# Fitting a minibinder to a Kitasatospora ricin B lectin domain

The starting design is a 63-residue, three-helix minibinder that rests mainly through its first helix on a ricin B lectin domain-containing protein from Kitasatospora.

Target sequence: MIGGAVLALTMTTAPAASAQPEGRVGQIQNLHFGRCLAVNPDQTVGLGPCVPVPPFLWDVPSEGTGQVRSLAANACLTDVDTSNPWGHAVLLPCTGDLRQVWEFTGPDGPFIKNVLTGRYLKANDSEGVYVGSQTGSHPEWAVR

Starting binder: MNYRKYPKSIRIPVAIWLIEFLIRKKKKSETDKQLLNRSLKVIKDLGLTVEEVVKGYKEQLAQ

Computed backbone of the complex, before any changes:
Amino acid sequence: MIGGAVLALTMTTAPAASAQPEGRVGQIQNLHFGRCLAVNPDQTVGLGPCVPVPPFLWDVPSEGTGQVRSLAANACLTDVDTSNPWGHAVLLPCTGDLRQVWEFTGPDGPFIKNVLTGRYLKANDSEGVYVGSQTGSHPEWAVR
Amino acid sequence: MNYRKYPKSIRIPVAIWLIEFLIRKKKKSETDKQLLNRSLKVIKDLGLTVEEVVKGYKEQLAQ
């Protein structure tokens, strides 16, 4: 009795949020620093070594647009503070939120733009990961 | 992630990264303190100082 109606509602969120059918696992290296997008021990997003272990591995869209999911956190890169010209990229549950959809200018970069905000994933001179304009410090990445 | 069985090419850069992150943290949980100690032990067990390894690793990445 209870399971029929509730189960139908819960099924609509999981497939769209978990993974794109044609995603791939890789590292997202900042070309200025030579370090890779990482999930820090406090679950914030930063830069770390380019080594093939879960804090530095991401499920990225193979066809250029989709979610960017951390293998370590099982959570999606999300552009927040959308009322500002720059903001922070954080990890949130993968839900299909348009703030979680990123466009890669080619299959391996160099630019990673949020489709809702138009802001680019970047690393500043203190190696902080943020989102902002395509110019300046430092929006070029390589997916490896 | 438990990295103690990985080769040096993984263990060293991961340990450096954890040390750099955890040293800067103002409030460390008990888990943070344990992770920092394990990461320092990785460097110490290789007969290296933290400063030597951190400087050398960063210089390699810049090349």

None of these binders has been made or tested; all structures and binding effects are computed.

Binder Trp17 lies among target Val39, Asn40, Pro41, Gly48, Pro49 and Phe56 and hydrogen-bonds to the backbone of target Leu47. Binder Met1, Tyr6, Ile10 and Pro13 follow a nonpolar target loop from Pro49 to Pro55. Binder Leu18 and Phe21 meet the target around Pro41, and binder Leu61 reaches target Arg35. Each mutant is built from the current lead, initially this design.

## 1. M1I, I10A, P13H, L61N

Binder Met1 touches target Pro55, Ile10 covers target Val51 to Val53, Pro13 meets target Pro49, and Leu61 meets target Arg35. Is this mutant a gain, a loss or neutral for binding?

Prediction: A loss. Ala10 keeps only target Val51, Ile1 grazes its partner, and Asn61 lets go. His13 adds target Val51, but apparently cannot offset the lost nonpolar packing.

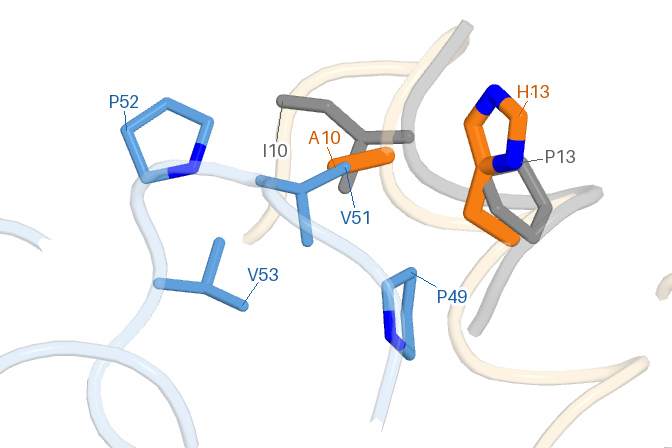
I10A and P13H, with old side chains gray and new ones orange, beside target Pro49 and Val51 to Val53 in blue. Here and below, any dashes link polar atoms that lie close in one sampled model; the description keeps to bonds found in a majority of the models.

## 2. V14I, L22K, V54I

Binder Val14, in the first helix, only brushes target Pro49, Val51, Val53 and Phe56, while binder Leu22 and Val54 make no lasting contact. How do these replacements rate?

Prediction: Beneficial, most likely, and this becomes the current lead. Ile14, one carbon larger, settles against target Val51, Val53 and Phe56, plausibly filling a hydrophobic gap, though its effect is not isolated. Lys22 and Ile54 stay off the target. Binder Lys25 gains a salt bridge to target Asp42, Tyr3 reaches target Val53 and Pro13 adds target Val51, while binder Trp17 and Leu18 lose some packing.

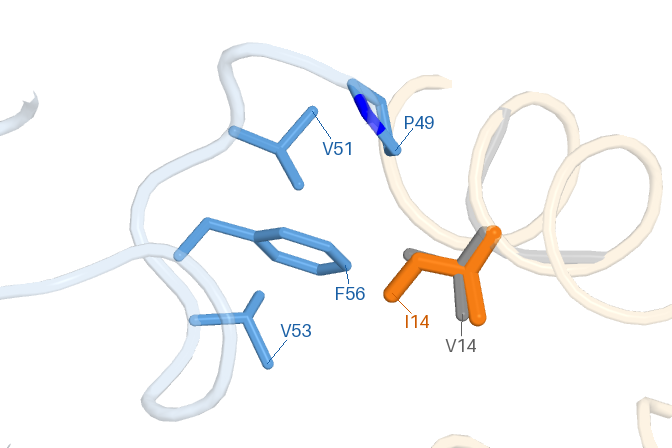
V14I beside target Pro49, Val51, Val53 and Phe56.

## 3. M1Q, Y3S, P13L, F21L

Binder Met1, Tyr3 and Pro13 line the target's nonpolar loop, and Phe21 covers target Asn40, Pro41 and Asp42. Would these replacements raise or lower binding?

Prediction: Lower it sharply, most likely. The mutant cannot be placed reliably on the target. Removing aromatic rings from both ends of the interface may be responsible.

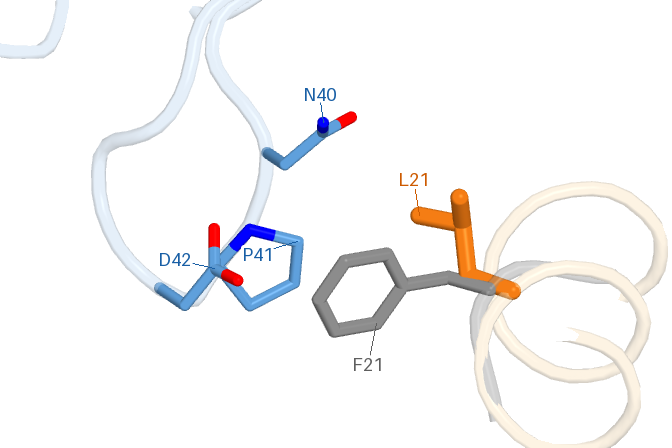
F21L beside target Asn40, Pro41 and Asp42.

## 4. Y6K, E20L, F21L, Q60R

Binder Tyr6 rests on target Val53, and Phe21 on target Asn40 to Asp42. Glu20 forms a salt bridge with target Arg35, which binder Gln60 skims. What outcome would you anticipate?

Prediction: A steep decline, with no dependable binding arrangement. Leu20 cannot pair with a charge, and Arg60 might repel target Arg35, compounding the loss of aromatic packing.

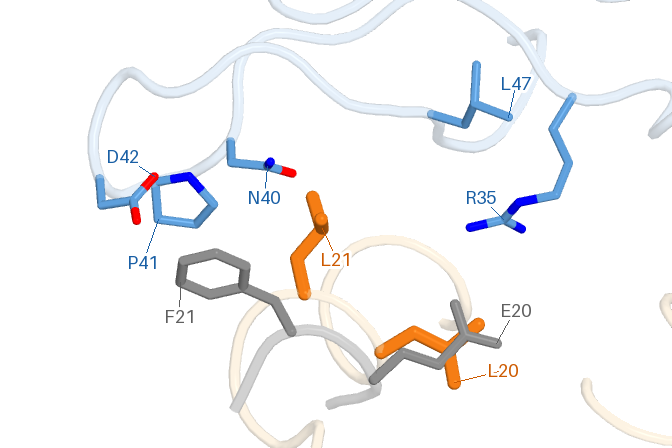
F21L and E20L overlaid on the earlier pose, near target Arg35, Asn40 to Asp42 and Leu47.

## 5. M1Q, E20K

Binder Met1 lies against target Pro54 and Pro55, and Glu20 pairs with target Arg35. Claim: this mutant beats the current lead. Agree or disagree?

Prediction: Disagree; it is expected to bind worse. Gln1 leaves the target's prolines, and Lys20 puts a positive charge beside target Arg35. Trading attraction for repulsion is a likely cause.

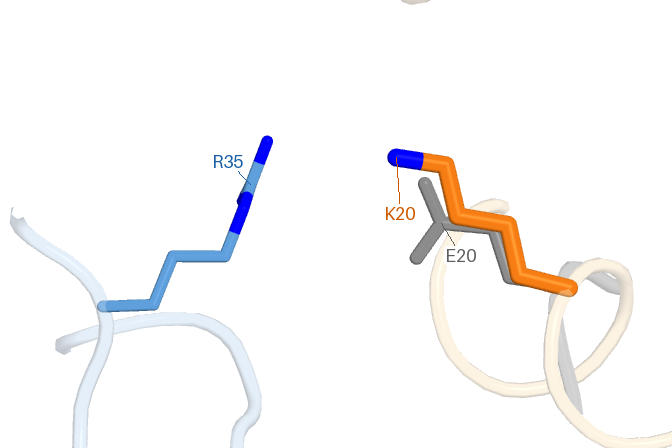
E20K beside target Arg35.

## 6. Y6L, E20P, F21R

Binder Tyr6 contacts target Val53, Glu20 bridges to target Arg35, and Phe21 spans target Asn40 to Asp42. How does this mutant's affinity compare with the current lead's?

Prediction: It falls far short, and its position is uncertain. Proline removes the salt bridge and, lacking a backbone amide hydrogen, may distort the first helix just as two aromatic rings disappear.

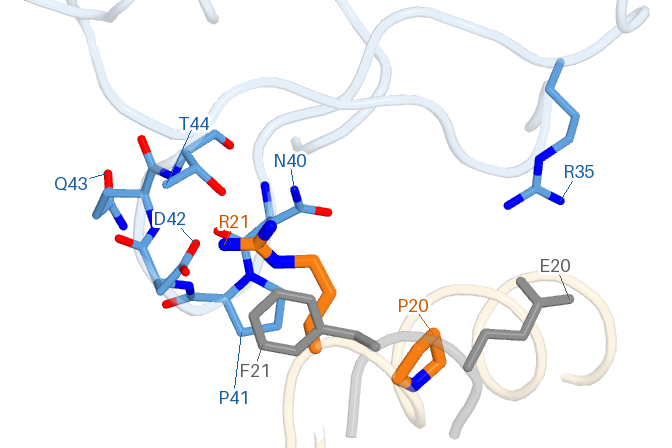
F21R and E20P overlaid on the earlier pose, near target Arg35 and Asn40 to Thr44.

## 7. Y6E, P13I, E20P, F21M

Binder Pro13 sits on target Pro49 and Val51, while binder Tyr6, Glu20 and Phe21 meet the target's Val53, Arg35 and Pro41 loop, respectively. Gain, loss or neutral?

Prediction: A large loss. No convincing complex emerges. Proline may again disturb the helix, and Glu6 seems ill suited to a nonpolar partner; Ile13's share cannot be separated out.

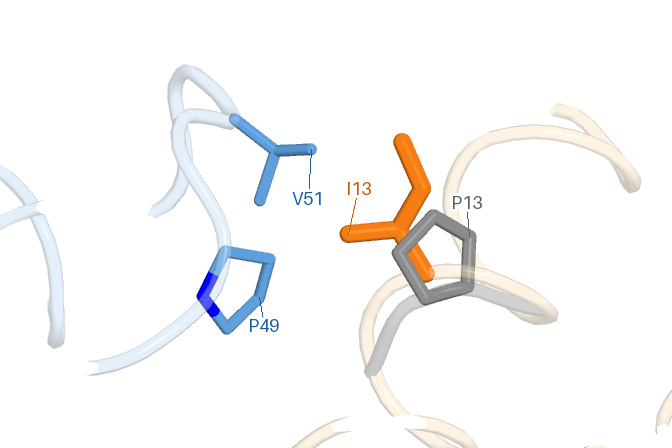
P13I overlaid on the earlier pose, near target Pro49 and Val51.

## 8. M1Q, S39I

Binder Met1 touches target Pro54 and Pro55, while binder Ser39, in the second helix, lies off the interface. How does this pair rate for binding?

Prediction: Beneficial, most likely, and both replacements carry forward. Neither new residue holds on to the target, so contacts do not explain the gain. Isoleucine might stabilize the binder itself. Since Gln1 is tolerated here, E20K looks the likelier culprit in mutant 5.

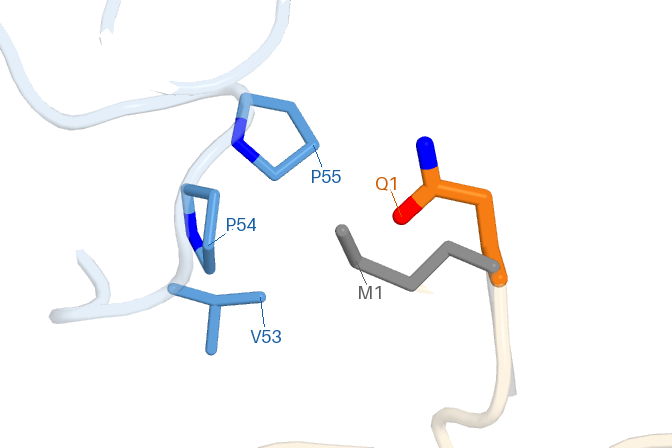
M1Q beside target Val53, Pro54 and Pro55.

## 9. P13K, F21Y, K25D

Binder Pro13 meets target Pro49 and Val51, Phe21 covers target Asn40 to Asp42, and Lys25 pairs with that aspartate. Should binding rise or fall?

Prediction: Fall a long way, most likely. Tyr21 hydrogen-bonds to target Asp42, but Asp25 brings a like charge close to it. Lys13 hardly reaches its partners, and binder Ile14 loses target Val51 and Phe56. Repulsion and looser packing probably outweigh the new bond.

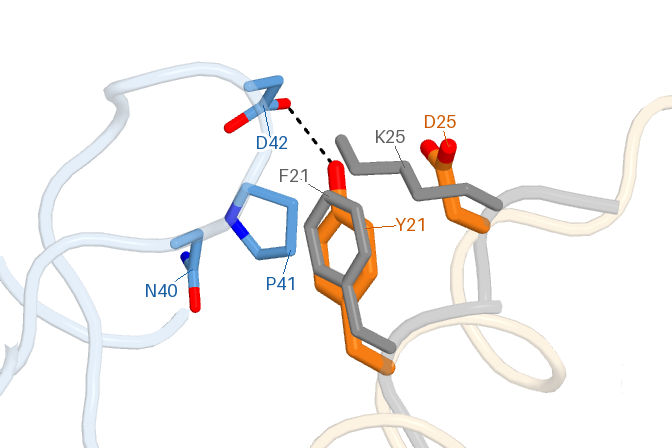
F21Y and K25D beside target Asn40, Pro41 and Asp42.

## 10. K27S, D32K, N37E, Q60E

Binder Lys27 is in a loop, Asp32 and Asn37 in the second helix, and Gln60 in the third. None consistently touches the target. What would you expect?

Prediction: An improvement, making this the current lead. The new residues also stay clear of the target, leaving the gain unexplained by contacts. A more favorable spread of charge on the binder is one possibility.

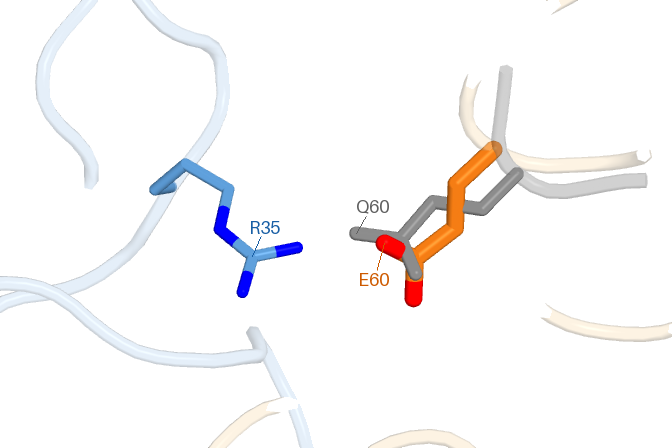
Q60E shown with target Arg35.

## 11. Y6E, I10T, L18E, E20A

Binder Tyr6 and Ile10 cover target Val51 to Val53, Leu18 grazes target Pro41, and Glu20 pairs with target Arg35. Claim: this mutant is the better binder. Agree or disagree?

Prediction: Disagree; modelled binding is far worse, with no settled placement. Polar side chains facing valine and proline are costly to bury, which may add to the loss of the salt bridge.

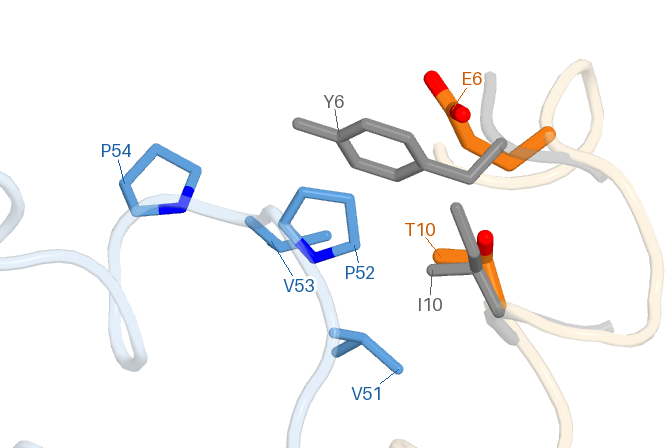
Y6E and I10T overlaid on the earlier pose, near target Val51 to Pro54.

## 12. Y3F, Y6W

Both tyrosines sit in the binder's opening loop, against target Val53. How does this mutant compare with the current lead in affinity?

Prediction: It falls short. Both new rings keep target Val53, and Phe3 adds target Pro55. However, binder Ile14 loses target Val53, and Trp17 loses the hydrogen bond it makes to target Asn40 in the current lead. The bulkier Trp6 may nudge the helix out of place.

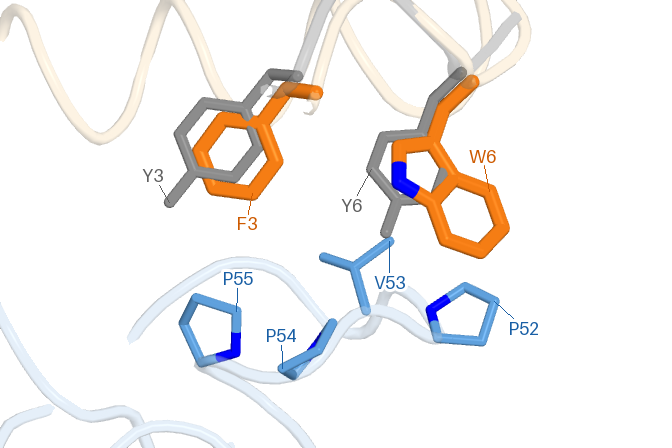
Y3F and Y6W beside target Pro52 to Pro55.

## 13. Y6W, E20K, R24Q

Binder Tyr6 leans on target Val53, Glu20 pairs with target Arg35, and Arg24 just reaches target Asn40. Is this a gain, a loss or neutral?

Prediction: A large loss. Trp6 keeps target Val53 while binder Ile14 again loses it, Gln24 has no lasting partner, and Lys20 faces target Arg35. Charge repulsion probably compounds the disturbed packing.

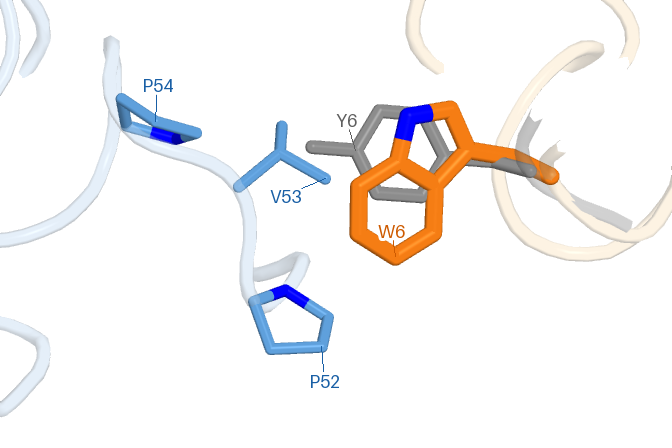
Y6W beside target Pro52, Val53 and Pro54.

## 14. I14V, R24S, K25L, E60L

Binder Ile14 nestles against target Val51, Val53 and Phe56, Arg24 brushes target Asn40, and Lys25 bridges to target Asp42. Binder Glu60 has no target partner. How do these replacements rate?

Prediction: Harmful, most likely. Val14 only skims the hydrophobic patch, the other new residues make no stable contact, and target Val53 trades binder Tyr3 for Ile10. The thinner packing and missing salt bridge plausibly both contribute.

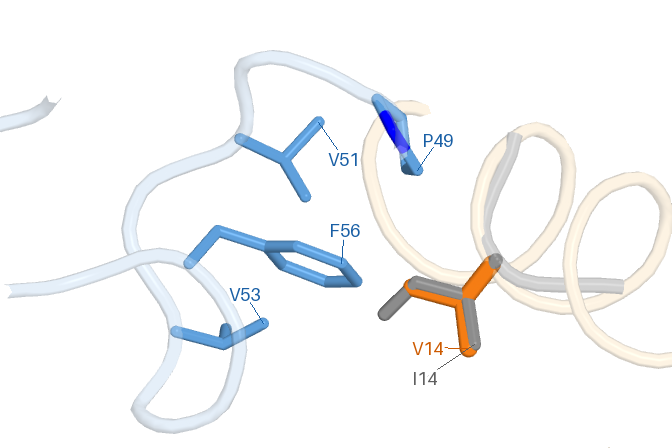
I14V beside target Pro49, Val51, Val53 and Phe56.

## 15. Q1F, P13K, I14R

Binder Gln1 is off the interface, while Pro13 and Ile14 together cover target Pro49, Val51, Val53 and Phe56. Would this mutant raise or lower binding?

Prediction: Lower it greatly, most likely. No trustworthy fit is found. The nonpolar patch offers lysine and arginine no compensating charge, so burying them there is probably unfavorable.

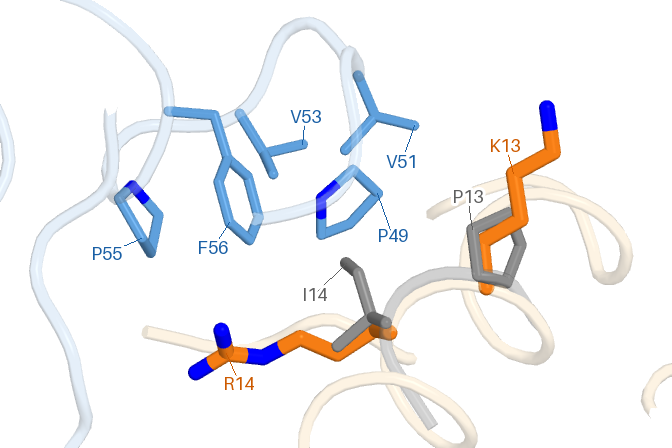
I14R and P13K beside target Pro49, Val51, Val53, Pro55 and Phe56.

## 16. I14A, K25R

Binder Ile14 contacts target Val51, Val53 and Phe56, and Lys25 pairs with target Asp42. What would you anticipate for binding?

Prediction: A steep decline. Arg25 preserves the salt bridge, but Ala14 merely grazes target Pro49. Binder Gln1 and Ile10 pick up packing, while Tyr3 loses target Val53 and Trp17 its hydrogen bond. With the charge pair intact, the vacated hydrophobic patch is the likelier cause.

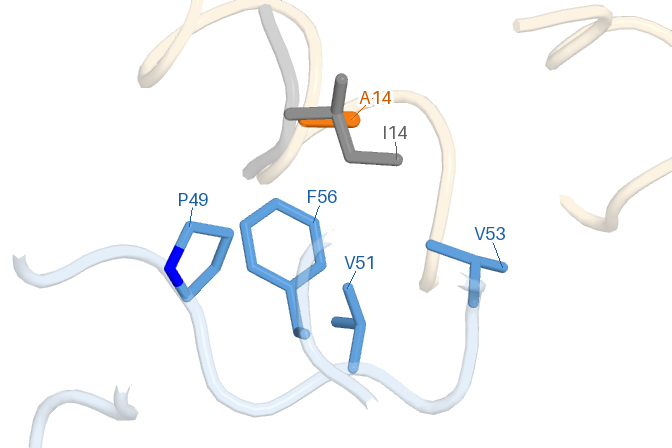
I14A beside target Pro49, Val51, Val53 and Phe56.

## 17. Y6K, W17S, F21L, K25R

Binder Trp17 hydrogen-bonds to target Asn40 and lies among target Pro41, Gly48, Pro49 and Phe56. Tyr6 meets target Val53, Phe21 the target's Pro41 loop, and Lys25 target Asp42. Claim: this mutant improves on the current lead. Agree or disagree?

Prediction: Disagree; computed binding is far worse, and the binder has no clear position. Serine cannot supply tryptophan's broad surface, so the interface probably loses its center along with flanking rings.

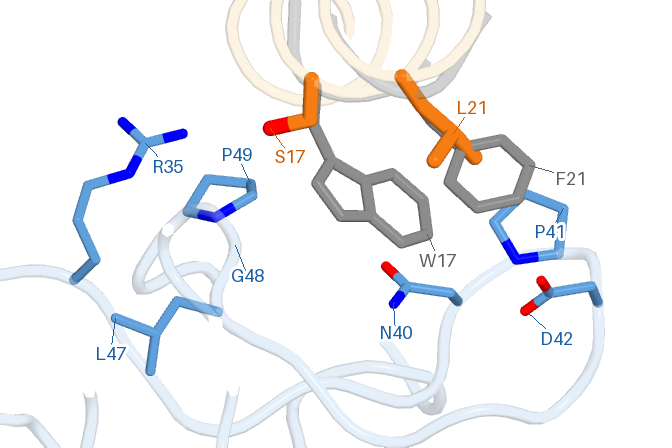
W17S and F21L overlaid on the earlier pose, near target Arg35, Asn40 to Asp42 and Leu47 to Pro49.

## 18. Q1K, Y6W, E60L

Binder Tyr6 rests on target Val53, while binder Gln1 and Glu60 lack regular target partners. How does this mutant's affinity compare with the current lead's?

Prediction: It falls far short. Lys1 and Leu60 stay off the target. Trp6 holds target Val53, but binder Tyr3 and Ile14 lose it, and Trp17 loses its bond to target Asn40. Every mutant carrying Trp6 separates Ile14 from that valine, suggesting crowding.

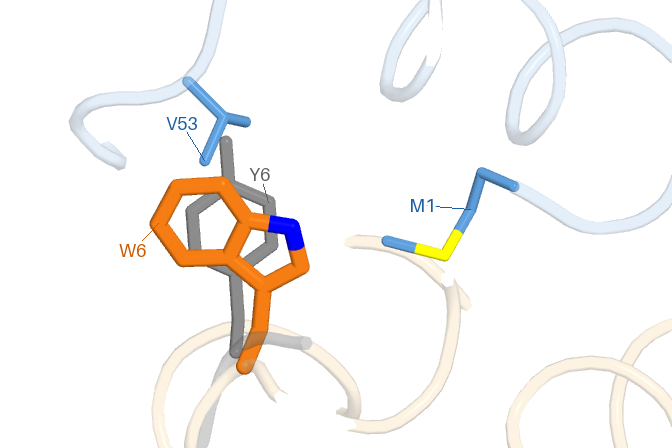
Y6W with the old binder overlaid on the new pose, near target Met1 and Val53.

## What does this target want from a binder?

The best design is mutant 10, which carries M1Q, V14I, L22K, K27S, D32K, N37E, S39I, V54I and Q60E. It is predicted to bind far better than the starting design, through a confidently modelled interface.

Final binder: QNYRKYPKSIRIPIAIWLIEFKIRKKSKSETKKQLLERILKVIKDLGLTVEEVIKGYKEELAQ

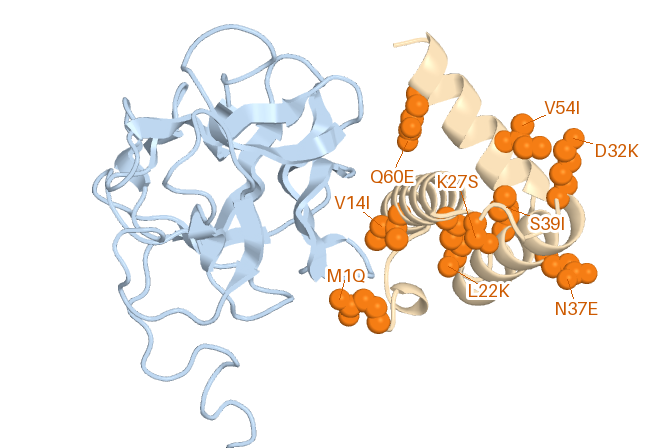
The final complex, with the target pale blue, the binder pale orange and side chains that differ from the start as orange spheres.

The predictions favor a nonpolar helical face with matched charges at its edge, although replacements always come in groups, so individual roles are inferred. At the center, binder Trp17 supplies a broad ring and a hydrogen bond to target Asn40, with Phe21 covering target Asn40 to Asp42. Against target Val51, Val53 and Phe56, position 14 favors isoleucine over smaller or charged residues. Binder Tyr3, Tyr6, Ile10 and Pro13 extend the aromatic and aliphatic cover along that loop. At the edge, acidic Glu20 complements target Arg35, and basic Lys25 complements target Asp42.

The predictions disfavor reversing either charge, putting polar side chains against the nonpolar loop, shrinking the central hydrophobic residues, placing proline at position 20 and enlarging Tyr6 to tryptophan. They also favor some replacements away from the interface, for reasons the contacts do not reveal.